Swapping residues in a nanobody against a DUF493 domain-containing protein

The target is a DUF493 domain-containing protein: MEEKKINKKIEFTDIPEGTSTDIYANLKEKLESVEKFPGVYNFKFIITGGREKIDELRTILPYDEFIEQPSKTGKYVSITVKKQMQNADEVIAIYKSAGNISGIMTL

The starting nanobody, numbered sequentially rather than by an antibody scheme, is: EVQLVESGGGLVQPGRSLTLSCAASGFDAGRYIVGWYRQAPGKQRELVAAISRFLRGYADSVKGRFTISRDNAKNSIYLQMNSLRPEDTALYYCAADRNGDFDDDYWGQGTQVTVSS

This is the structural model for those sequences.
Amino acid sequence: MEEKKINKKIEFTDIPEGTSTDIYANLKEKLESVEKFPGVYNFKFIITGGREKIDELRTILPYDEFIEQPSKTGKYVSITVKKQMQNADEVIAIYKSAGNISGIMTL
Amino acid sequence: EVQLVESGGGLVQPGRSLTLSCAASGFDAGRYIVGWYRQAPGKQRELVAAISRFLRGYADSVKGRFTISRDNAKNSIYLQMNSLRPEDTALYYCAADRNGDFDDDYWGQGTQVTVSS
């Protein structure tokens, strides 16, 4: 019985140094100061690794305006997703989910 | 006139650090997505790191070793490169793209980084 919530154990051992400057806490503050919620938010991603990675992102963001723009060589694809968001926390949750895709930059 | 000028390259030993600078003029780089790219001899140019208004992204090969940052007062973007390896040897460019769509971008001339014993 080892689940003193495995998530809690893993979470603490993997937290980077400098937790006082949590990048998602800073992002939330900035989003709330610059964006209107509820409202349409424009996500920007840059993906390498081809169609499979793009399809993974589409499963996270399945119903939204999804614009793919390949680089001139085709090595990278810039993806813009326009999505109605209720608050900054929803935006951050999507960034966290997308961050699990290898070969993705979330911008 | 729009310009991006890279500096800070040089010859360093493995395990050492360098800081690259990208000075922007003629536009506000803080309103652009700015990326550091590198190209080694015989290889395709690759995006190493990028910074937006909100977030920073890195190629897997440099995560944990490289840090991109921006100083809006100086209209400049930096790449701190730690724990350098011979495979980091390349010509490093900065490029600014308003929407990150790989169009309407401005490029610098590049600064050489050579990591060798």

All structures and binding outcomes here are computed predictions, not measurements.

Round 1 makes the swaps G100D and D101N in CDR3. Binder G100 hydrogen-bonds through its backbone to target S78, while D101 contacts target Q69 and S78 and salt-bridges K44. Predicted binding is essentially unchanged, so the starting design remains the template, the best so far. The salt bridge moves to D100, which may offset its loss next door.

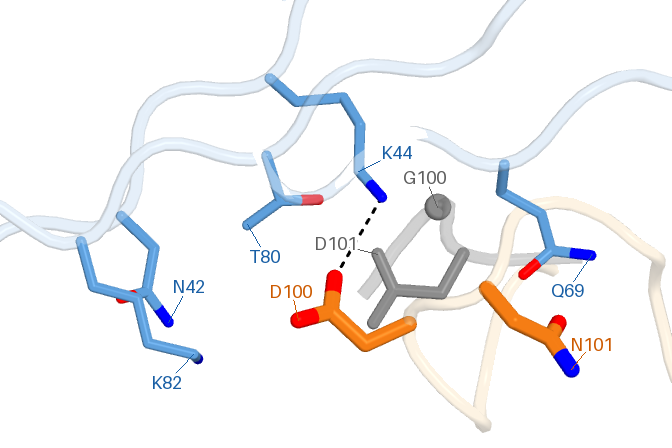
G100D and D101N near target K44 and Q69, with the old binder laid onto the new pose, old side chains gray, new ones orange and target residues blue. In every panel, a dashed line is a polar contact in that particular model; the description keeps to bonds found in a majority of the models.

Round 2 pairs A50M in CDR2 with F102Y in CDR3. A50 rests on target L107, and F102 lies against target I46, S71 and Y76 through S78. Predicted binding is greatly reduced. M50 adds target I46 and M105, while Y102 touches only Q69 and S78. Methionine's bulk or tyrosine's hydroxyl may displace the ring from its hydrophobic seat.

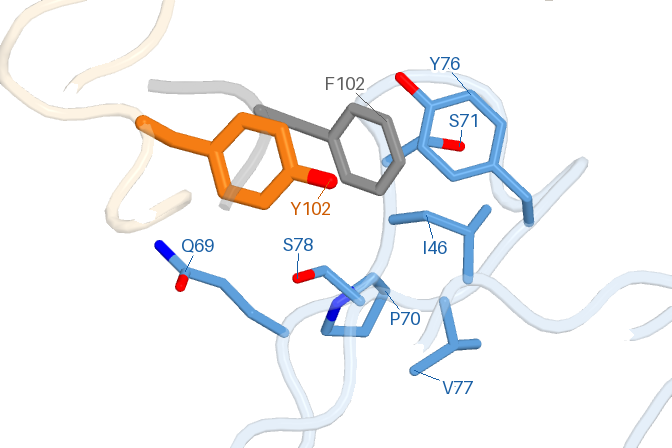
F102Y beside target I46, Q69, Y76 and S78.

Round 3 tries I51Q and G57S, at CDR2 positions that only graze the target's C-terminal end. The variant underperforms in silico. S57 meets target M105 and hydrogen-bonds to the T106 backbone, but Q51 finds no steady partner. Binder A50 and L55 both lose target L107, packing that may be worth more than the new bond.

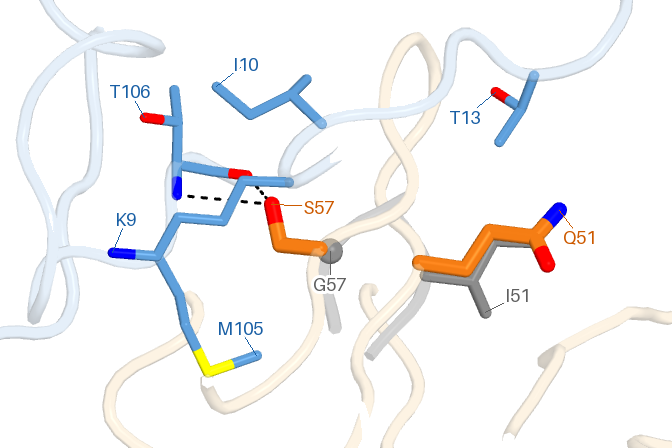
G57S and I51Q with target T13, M105 and T106.

Round 4 combines L55M with G57N. L55 nestles among target L27, Y95, T106 and L107, while G57 skims M105 and L107. Predicted binding is sharply reduced. No reliable pose emerges, so contacts cannot explain why.

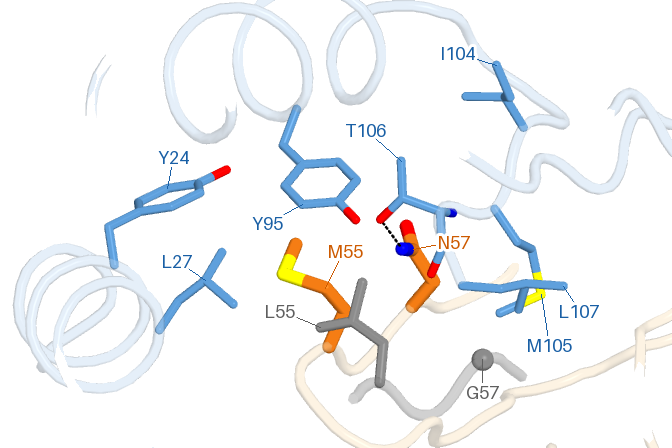
L55M and G57N near target L27, Y95 and L107.

Round 5 introduces F54Y and Y58A. F54 leans on the target's helical L27, K30, L31 and V34, and Y58 brushes target M105. Predicted binding is improved, and this becomes the template. Y54 keeps those partners, adds target Y41, hydrogen-bonds to E35 and makes backbone bonds with T13. A58 stays peripheral. A hydroxyl suits the acidic E35 and plausibly helps, though neither swap is tested alone.

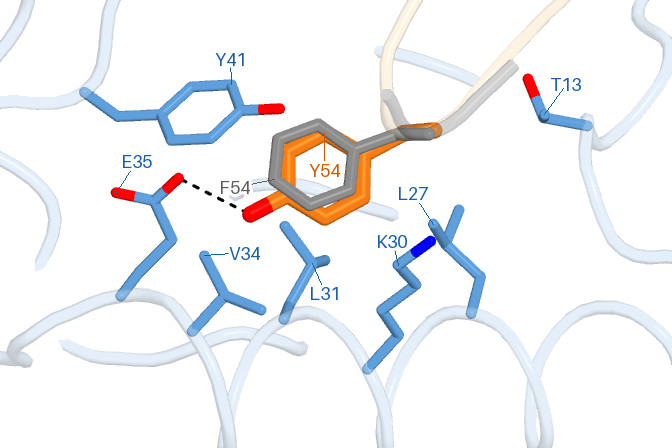
F54Y among target T13, L31, E35 and Y41.

Round 6 applies A50V, next to target L107, and Y54H, replacing the ring that spans the target helix and Y41. The design underperforms heavily in silico. The pose shifts, V50 adds target I46 and M105, and H54 retains only L31 and the E35 bond. Histidine's smaller, more polar ring probably covers this surface poorly.

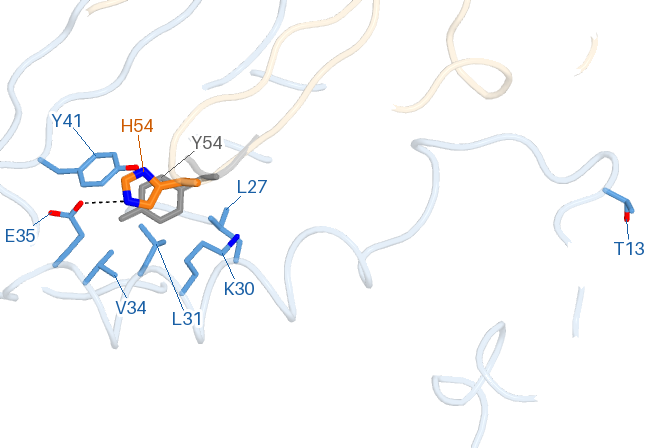
Y54H with target L27, L31, V34 and E35.

Round 7 repeats Y54H at that helix, now with D101G, where the aspartate touches target Q69. Predicted binding is reduced. H54 holds only target L31, G101 makes little contact, and binder S52 and L55 lose their backbone bonds to target T13. Both histidine variants suggest that broad packing at position 54 matters.

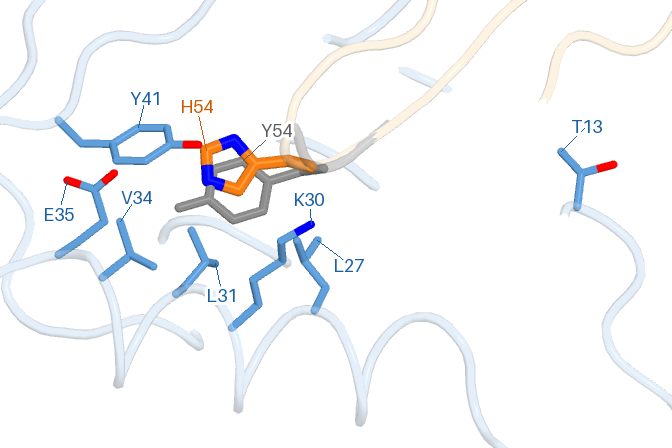
Y54H near target T13, L31 and Y41.

Round 8 brings Y54L and L55G. Y54 covers the target helix, L55 touches target F12, Y95, T106 and L107, and both bond to T13. Predicted binding is strongly reduced. The complex is too uncertain to read contacts from, although shrinking two adjacent anchors is a plausible cause.

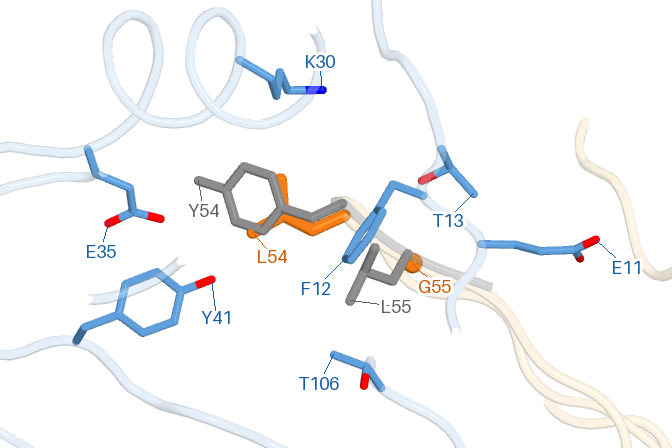
Y54L and L55G beside target F12, T13 and E35.

Round 9 tests A50V and L55V, whose original side chains both meet target L107. In silico, it underperforms by a wide margin. V50 adds target M105, while V55 gains I10 but loses T106 and the T13 bond. Valine may be too short at 55 or too bulky at 50, but the contacts do not clearly explain so large a drop.

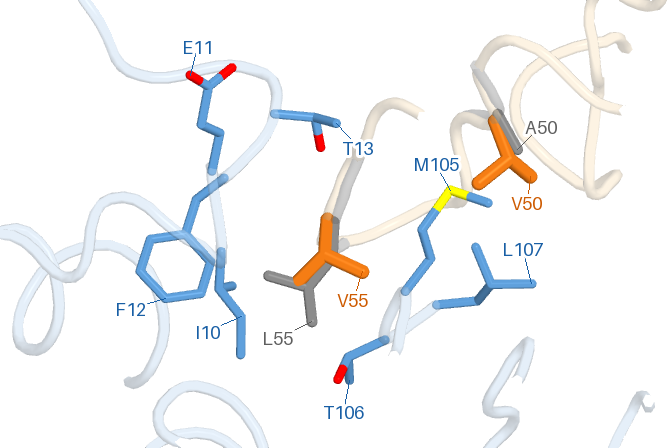
L55V and A50V with target I10, F12, M105 and L107.

Round 10 makes L55D and F102H. L55 occupies the patch around target F12 and Y95, and in this template F102 touches target I46, Y76 and L107. Predicted binding is greatly reduced. In a shifted pose, D55 hydrogen-bonds to target T106 but leaves F12 and Y95, and H102 has no lasting contact. Polar groups seem ill suited to these largely hydrophobic sites.

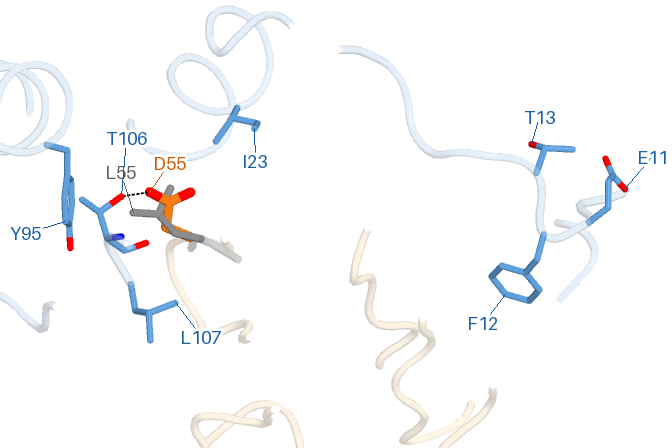
L55D near target F12, Y95 and T106.

Round 11 combines S52P, G57S and D103E. S52 touches target L107 and makes a backbone bond to T13, G57 skims target M105 and L107, and D103 contacts target S71 and K72. The variant underperforms severely in silico, yielding no trustworthy pose. Proline might distort CDR2, but there are no contacts to confirm this.

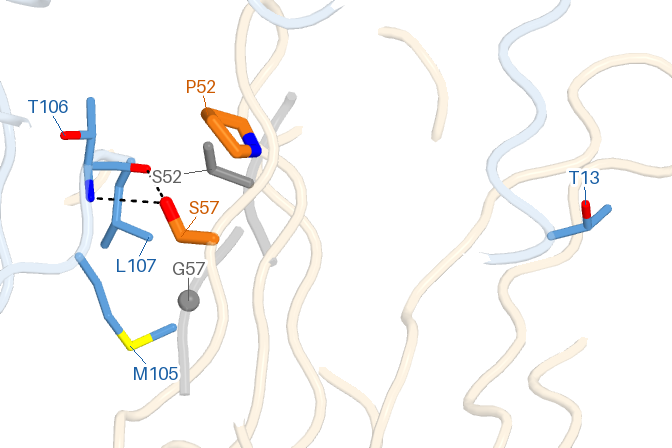
S52P and G57S beside target T13, M105 and L107.

Round 12 tries S52G, beside target T13 and L107, with D103L, beside target S71 and K72. It outperforms the template in silico, and both swaps carry forward. G52 makes little contact, and L103 moves to target Q69. Binder I33 gains target L107, L47 gains a backbone bond to target Y76, and R53 salt-bridges target E35. The benefit may be indirect, with the loops settling differently.

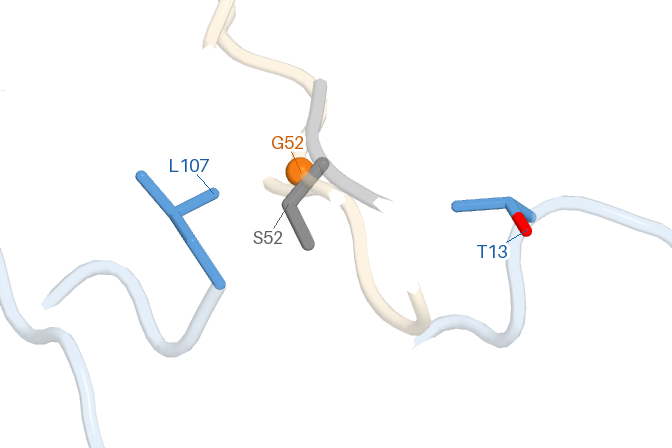
S52G with target T13 and L107.

Round 13 introduces Y54F, L55I and G57Y. Y54 bonds to target E35, L55 now touches target I10, L27, Y95, T106 and L107, and G57 grazes target M105 and L107. Predicted binding is sharply reduced. F54 loses E35, I55 gains F12 but loses L27 and L107, and Y57 rests on M105. The missing hydroxyl, altered branching and added bulk could each contribute.

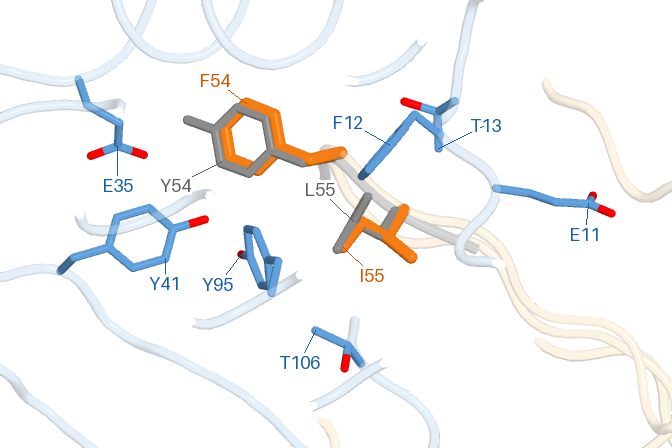
Y54F and L55I among target F12, E35, Y41 and Y95.

Round 14 applies L55G, R56S and F102G. L55 sits by target Y95 and F102 by target I46 and Y76, while R56 grips target E11 through a backbone bond and a salt bridge. The design underperforms heavily in silico. All three positions lose nearly all contact, probably because such small residues cannot reach their partners.

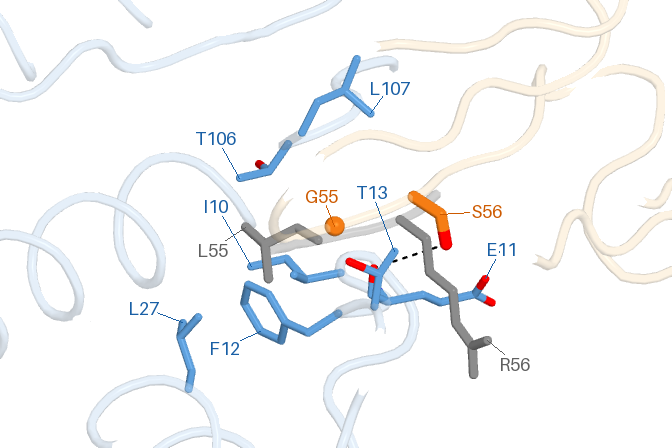
L55G and R56S near target E11, T106 and L107.

Round 15 pairs L55Y, in the patch around target Y95, with R56K, where arginine meets target E11 and T13. Predicted binding is strongly reduced. Y55 keeps leucine's partners and adds target F12 and a T13 bond, but K56 lacks the salt bridge, and binder Y54 loses target V34 and a T13 bond. Extra packing at one position may come at its neighbors' expense.

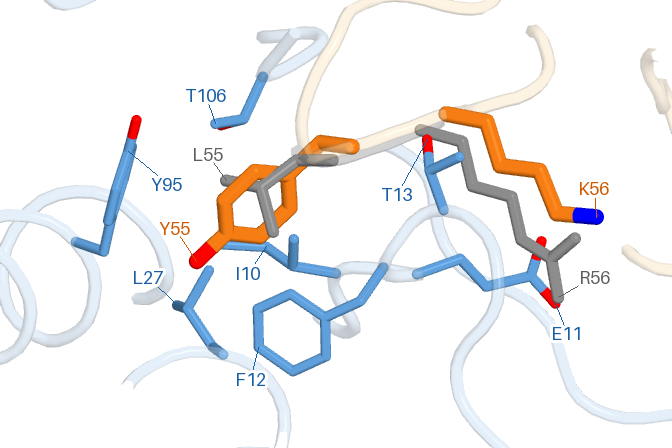
L55Y and R56K with target E11, F12, T13 and Y95.

Round 16 makes G100D, D104F and D105E. G100 has a backbone bond to target S78, and the other two have no steady partner. Predicted binding is improved, and all three swaps are kept. The D100 backbone bonds to target K44, while F104 and E105 remain unengaged. Binder Q44 gains target T73, and R53 gains target K30 and V34, but other contacts disappear, leaving the cause unclear.

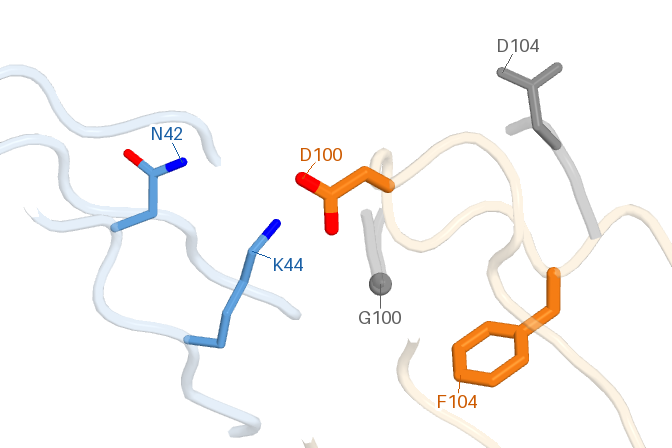
G100D and D104F with target N42 and K44, the old binder laid onto the new pose.

The best design carries S52G, F54Y, Y58A, G100D, D103L, D104F and D105E. It has a confidently modelled interface and far outperforms the start in silico: EVQLVESGGGLVQPGRSLTLSCAASGFDAGRYIVGWYRQAPGKQRELVAAIGRYLRGAADSVKGRFTISRDNAKNSIYLQMNSLRPEDTALYYCAADRNDDFLFEYWGQGTQVTVSS

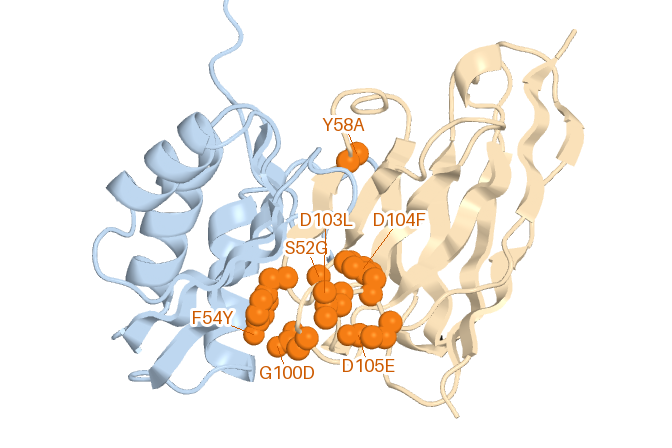
The final complex, with the target pale blue, the binder pale orange and side chains that differ from the start as orange spheres.

For this target, the predictions favor an interface carried by binder positions 54 to 56 and 102, supported by framework L47 against target I46 and Y76. They favor tyrosine at 54, to cover the target helix and bond to E35, and leucine at 55, to fit among target I10, F12, Y95 and L107. Arginine at 56 complements target E11, and phenylalanine at 102 suits the strand surface around target I46 and S78. Backbone bonds from CDR2 to target E11 and T13 also appear worth preserving.

Because swaps always come in groups, individual preferences remain inferences. Still, the predictions favor keeping binder positions 50 and 57 small, and avoiding proline at 52, histidine or leucine at 54, and polar or truncated residues at 55 and 102. Even conservative replacements of L55, R56 or F102 appear only in designs with much lower predicted binding.